# Shaping a minibinder against a Holliday junction resolvase

The target is a Holliday junction resolvase from Caudoviricetes, a type of enzyme that cuts four-way DNA junctions. The site combines a helical face with neighboring strands and loops.

Target sequence: MADAKSELYEIERLGATPVKNSGRGFHKGDAILRTDEDDPETGYFTVDVKEYATSFGVSIKTWTKLQSDAKANSTEPMFKICLGDDEDTRIRVVAMSEKVFLDMWEVYKCQMNT

Starting minibinder, 64 residues: MTRKERAERLSESLRRAMERGEEPEVRDDEDKRLLELAIMFTAARYGPDSPEARFLRRLLRRLR

This is the structural model for those sequences.
Amino acid sequence: MADAKSELYEIERLGATPVKNSGRGFHKGDAILRTDEDDPETGYFTVDVKEYATSFGVSIKTWTKLQSDAKANSTEPMFKICLGDDEDTRIRVVAMSEKVFLDMWEVYKCQMNT
Amino acid sequence: MTRKERAERLSESLRRAMERGEEPEVRDDEDKRLLELAIMFTAARYGPDSPEARFLRRLLRRLR
Repeated sequence: MADAKSELYEIERLGATPVKNSGRGFHKGDAILRTDEDDPETGYFTVDVKEYATSFGVSIKTWTKLQSDAKANSTEPMFKICLGDDEDTRIRVVAMSEKVFLDMWEVYKCQMNT
Repeated sequence: MTRKERAERLSESLRRAMERGEEPEVRDDEDKRLLELAIMFTAARYGPDSPEARFLRRLLRRLR
């Protein structure tokens, strides 16, 4: 089967909530990842799913566009990058800013050292 | 103030609020973001319905 799986599958797999937009399909598949699934005001990441056969480049241009979208949602940017044609064997990585990673890391360490 | 220092200050403030009833020190939007993360990790460690998680969620809701 050709890679017919939609961004929706990858959004659901991540545990994010799709954001429906009134605009044309350029925003289809945008999603919000929450720190509390039961509280819509806890949106933390705006997720952009990138599905490619071999590679995706995180560049100033692509990051800045996502950052702008995330700011509009009062969230942080995240790419979910899926590489490979096979749903079962593709590589899945997330990209986030160093700032956000360190915030998460430092809070996590505080929790683990109590 | 470094990110580590901010996280440590917030964590200690939340602990004192929970254990001693002291006023929590959540100063700005950046602290609120770290509080959201702390709630997530607290719920994972102690359970989503634990007294600790419920306390922190009530605090976040009050600060909105």

All structures and changes in binding described here come from computation, not measurement. Each variant is compared with the parent sequence, the best design up to that point.

## A38->F

Binder A38, in helix 2, only grazes target V107 and Q111. Is predicted binding gained or reduced with A38->F?

Result: Gained, and F38 joins the parent sequence. The ring rests against target V107 and C110, probably covering a nonpolar patch that alanine is too small to fill.

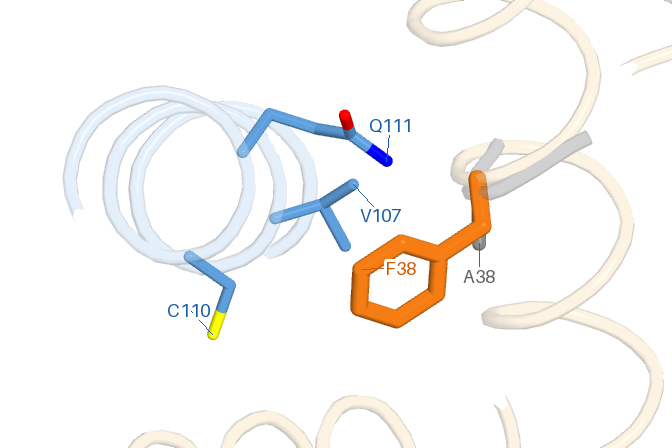
A38->F beside target V107, C110 and Q111, with the old side chain gray, the new one orange and target residues blue. Dashes in these pictures mark polar contacts in a single prediction; the text follows the consensus of the predictions, so the two can differ.

## A7->V/S11->N

In binder helix 1, A7 lies against target E106, and S11 against target C110. Is there any binding benefit from A7->V/S11->N?

Result: Yes, a predicted benefit, and both replacements carry forward. Binder V7 reaches target E106, V107 and C110, while N11 stays on C110. Valine may extend the nonpolar coverage, though its contribution is not separated from asparagine's.

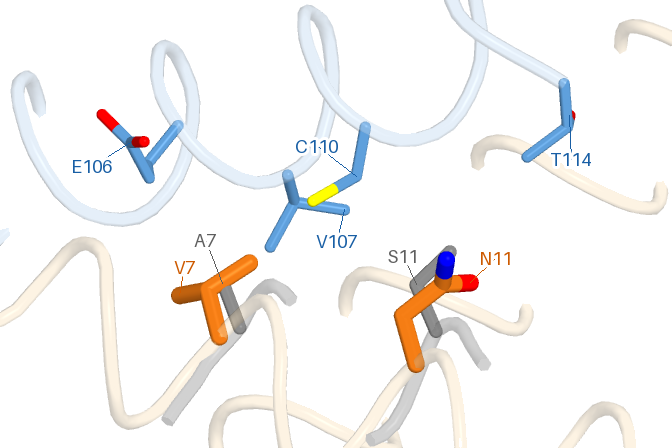
A7->V/S11->N with target E106, V107, C110 and T114.

## L34->K/F38->K

Binder L34 leans on target D103, and F38 covers target V107 and C110. Would you keep the L34->K/F38->K variant or drop it?

Result: Drop it; predicted binding suffers badly. No reliable bound arrangement emerges. Burying a charge against V107 and C110 is a plausible cause, but either lysine could be responsible.

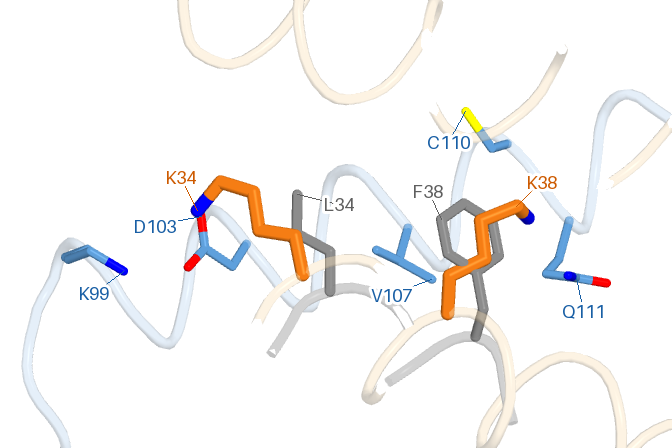
L34->K/F38->K laid onto the earlier design's pose, with target K99, D103, V107, C110 and Q111.

## V7->A/E8->L

Binder V7 touches target E106, V107 and C110, while binder E8 sits near the similarly charged E106. Put plainly, does V7->A/E8->L help or harm binding?

Result: It harms predicted binding, so the parent sequence stands. Binder A7 only brushes E106 and C110, and L8 hardly reaches C110. Losing valine's packing may outweigh any relief from charge repulsion.

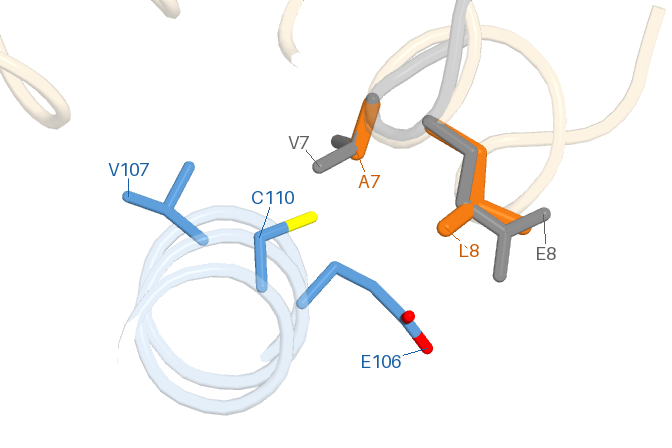
V7->A/E8->L with target E106, V107 and C110.

## E36->Q

Binder E36, in helix 2, rests on Y44 in a target strand. Is predicted binding gained or reduced with E36->Q?

Result: Greatly reduced, and the variant is set aside. Binder Q36 still meets Y44 and hydrogen-bonds to target T35 and the target T42 backbone. Elsewhere, binder R3 and K4 lose packing against target D103 and E106, respectively. The binder may shift, but the contacts do not readily explain so large a loss.

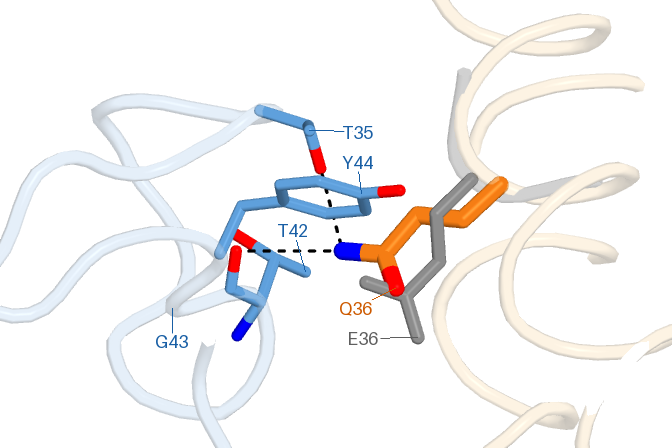
E36->Q with target T35, T42, G43 and Y44.

## T42->Y/R57->N

Binder T42 skims target Q111, and binder R57, in helix 3, forms a salt bridge with target D36. Is there any binding benefit from T42->Y/R57->N?

Result: None. It is a large predicted liability and is not kept. Binder Y42 settles against Q111, but N57 scarcely reaches target D36 and T42, and binder R64 loses its bridge to target D39. Weaker charge pairing with this acidic loop may be the cost, though the bulky tyrosine could contribute.

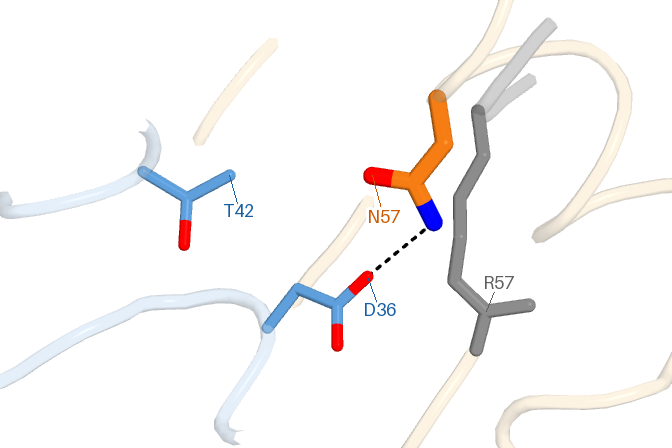
R57->N with target D36 and T42.

## E36->Y

Binder E36 still lies against target Y44. Would you keep the E36->Y variant or drop it?

Result: Drop it; modelled binding suffers greatly. The tyrosine contacts target T35 and Y44 and hydrogen-bonds to T35. Helix 1 loses the same contacts as with glutamine, suggesting that in this parent sequence, engaging T35 from position 36 disturbs the fit elsewhere.

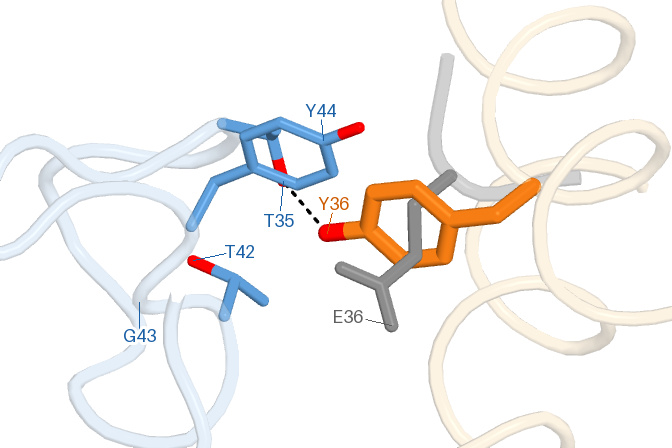
E36->Y with target T35, T42, G43 and Y44.

## E36->Q/L60->Y

Binder E36 contacts target Y44, while L60, in helix 3, just brushes target T42. Does E36->Q/L60->Y help or harm binding?

Result: It helps predicted binding, and both replacements enter the parent sequence. Binder Q36 touches target T35 and Y44 and hydrogen-bonds to the target backbone at T42 and G43. Binder Y60 rests on target T42, and helix 1 keeps its contacts. Because E36->Q alone does much worse in the same background, L60->Y makes the difference, perhaps by supporting the loop that glutamine engages.

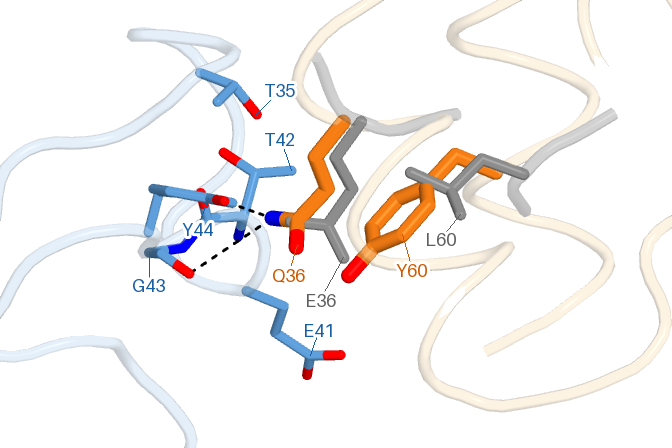
E36->Q/L60->Y with target T35, E41, T42, G43 and Y44.

## M40->L/F41->V

In binder helix 2, M40 meets target T35, and F41 nestles among target M104, V107 and Y108. Is predicted binding gained or reduced with M40->L/F41->V?

Result: Sharply reduced, so the parent sequence stays. The binder cannot be placed with confidence. Valine is probably too short to replace the ring on this hydrophobic surface, and it favors helices less, though the effect of leucine is unresolved.

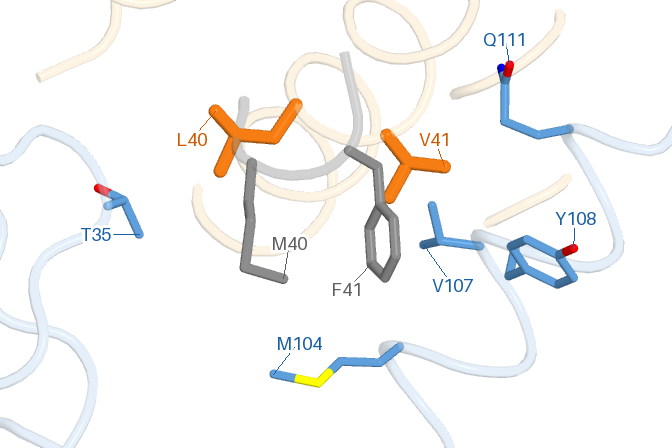
M40->L/F41->V with target T35, M104, V107, Y108 and Q111.

## Q36->E/Y46->K

Binder Q36 touches target T35 and Y44 and bonds to the target backbone at T42 and G43. Binder Y46 grazes target Q111. Is there any binding benefit from Q36->E/Y46->K?

Result: None. It is a predicted liability and is discarded. Binder E36 retains only Y44, and K46 finds no lasting partner. Unlike glutamine, a charged glutamate side chain cannot donate hydrogen bonds, which may account for part of the decline.

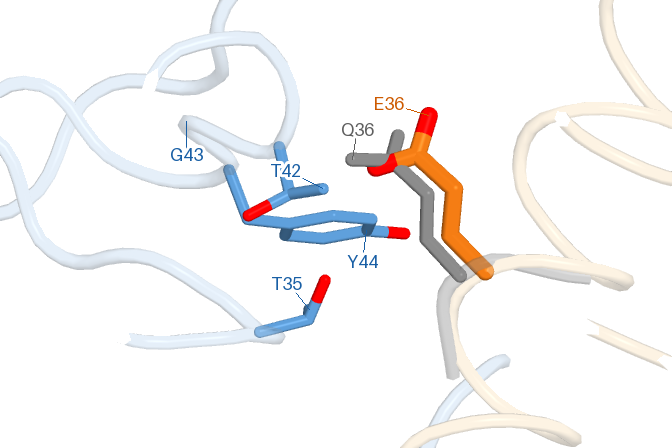
Q36->E with target T35, T42, G43 and Y44.

## F38->Y/R64->Q

Binder F38 now covers target V107, C110 and Q111, and the binder's terminal R64 forms salt bridges with target D39 and E41. Would you keep the F38->Y/R64->Q variant or drop it?

Result: Drop it; predicted binding suffers severely, with no trustworthy model of the complex. The added hydroxyl may fit the nonpolar patch poorly, the lost charge may release the acidic loop, or both.

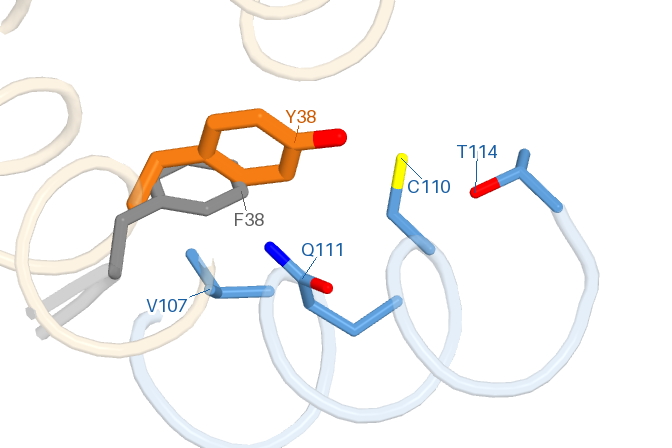
F38->Y with target V107, C110, Q111 and T114.

## Q36->A/A44->R

Binder Q36 engages target T35, T42, G43 and Y44, whereas binder A44, further along helix 2, has no consistent target contact. Does Q36->A/A44->R help or harm binding?

Result: It harms predicted binding greatly, and neither replacement is kept. The binder's placement becomes uncertain. Alanine cannot make glutamine's side-chain hydrogen bonds, and arginine may crowd its surroundings; either could explain the loss.

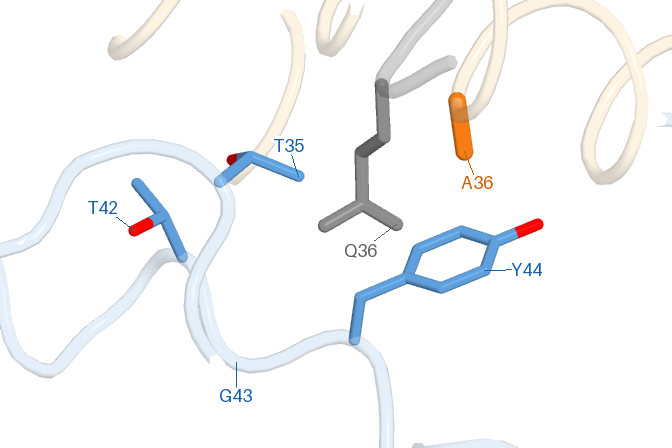
Q36->A with target T35, T42, G43 and Y44.

## V7->A/Y60->E/R64->K

Binder V7 contacts target E106, V107 and C110, Y60 rests on target T42, and R64 pairs with target D39 and E41. Is predicted binding gained or reduced with V7->A/Y60->E/R64->K?

Result: Gained, and this becomes the parent sequence. Binder A7 only skims E106 and C110, but E60 keeps the T42 contact and hydrogen-bonds to target T35. Binder K64 bridges to D39 and lies against E41, while binder I39 and M40 pick up target T35 and Y44, respectively. A closer fit around the loop may offset the thinner packing at position 7, although no single replacement can take the credit.

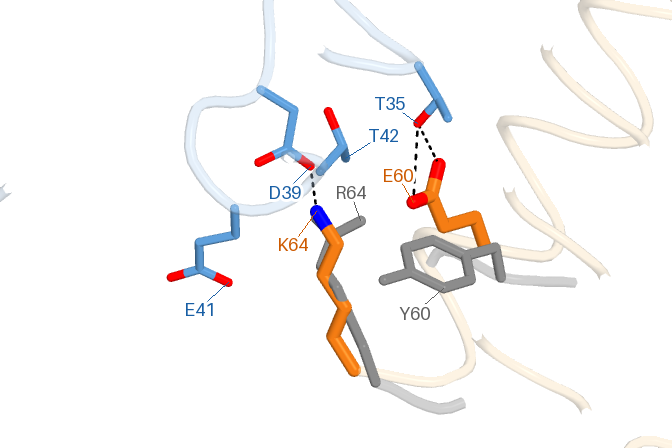
Y60->E/R64->K with target T35, D39, E41 and T42.

## R3->E/R61->N

Binder R3 forms a salt bridge with target D103, hydrogen-bonds to the target K99 backbone and touches target L102 and E106. Binder R61 hardly reaches target D39. Is there any binding benefit from R3->E/R61->N?

Result: None. It is a predicted liability, so the parent sequence stands. Binder E3 lies against K99 and L102 but brings negative charge near D103, while N61 has no stable target contact. Turning attraction into repulsion probably contributes.

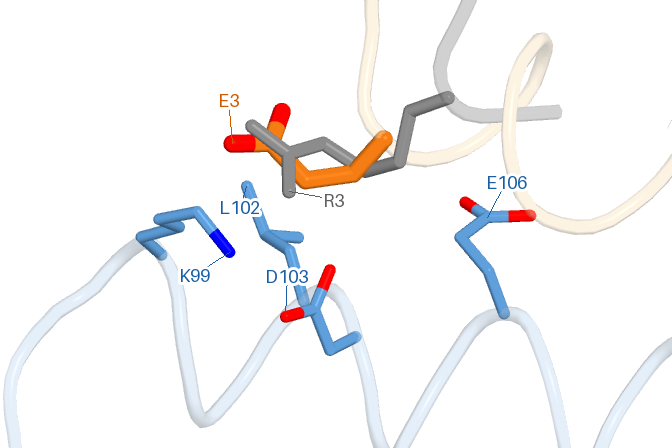
R3->E with target K99, L102, D103 and E106.

## K4->Y/E60->H/K64->N

Binder K4 lies along target E106, E60 engages target T35 and T42, and K64 meets target D39 and E41. Would you keep the K4->Y/E60->H/K64->N variant or drop it?

Result: Drop it; computed binding suffers heavily. Binder Y4 preserves the E106 contact, but H60 merely brushes target T42 and N64 disengages. Losing the T35 hydrogen bond and D39 salt bridge likely matters, even though binder R57 regains its bridge to target D36.

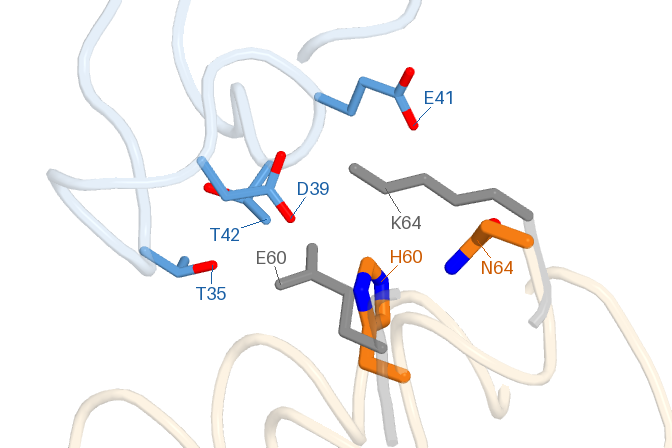
E60->H/K64->N with target T35, D39, E41 and T42.

## Q36->N

Binder Q36 sits against target T35 and Y44, with its amide bonded to the target backbone at T42 and G43. Does Q36->N help or harm binding?

Result: It harms predicted binding greatly and is not adopted. Binder N36 holds no lasting target contact, and binder R33 loses target Y44 and E76. Asparagine offers the same amide on a side chain one carbon shorter, so reach appears to matter.

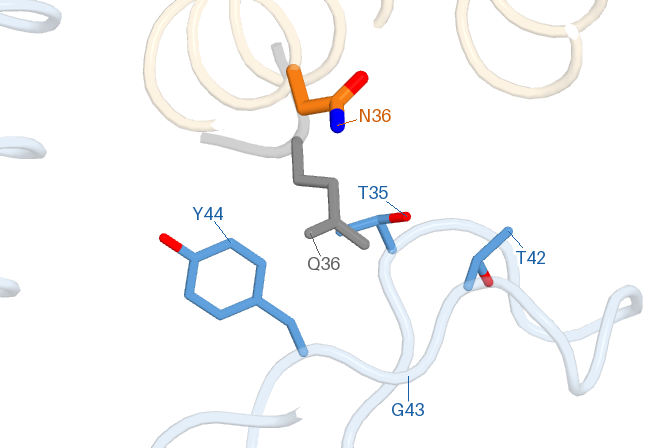
Q36->N with target T35, T42, G43 and Y44.

## S11->N/E36->Q/A38->F/L60->E/R64->K

The best design overall is the V7->A/Y60->E/R64->K variant, which carries these five net replacements and is predicted to bind far better than the starting design.

Final sequence: MTRKERAERLNESLRRAMERGEEPEVRDDEDKRLLQLFIMFTAARYGPDSPEARFLRRLERRLK

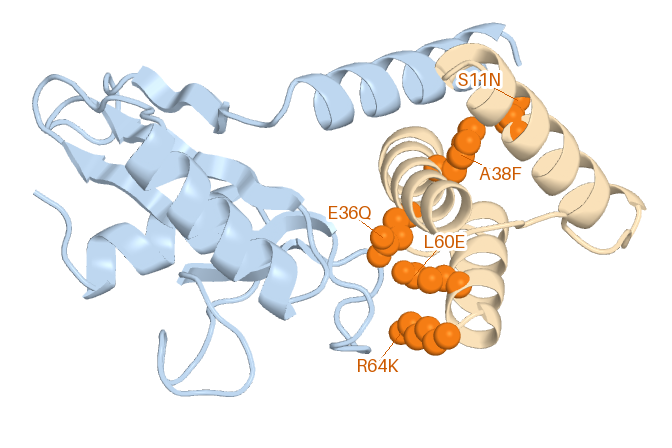
The whole final complex, with the target pale blue, the binder pale orange and side chains that differ from the start as orange spheres.

## What this target wants from a binder

The predictions favor a hydrophobic center on binder helix 2, with L37, F38 and F41 together covering target Y44, M104, V107, Y108 and C110. Phenylalanine at binder position 38 has the most direct support. At position 36 they favor glutamine, long enough to hydrogen-bond to the target's loop backbone, but only in a suitable setting: it fares well alongside binder Y60 or E60 and poorly alongside L60.

Around this center, the favored design sets positive side chains against target acids: binder R3 with D103, R33 with E76, R57 near D36, and K64 with D39. Binder E60 hydrogen-bonds to target T35, and binder T42 and R45 do so to target Q111.

The predictions argue against shortening binder Q36. From combined replacements, and so less certainly, they also disfavor charge or a hydroxyl at binder position 38, a small side chain at 41, an acid at 3, and neutral amides at 57 or 64. Extra local contacts alone do not ensure better predicted binding, so each replacement needs judging across the whole interface.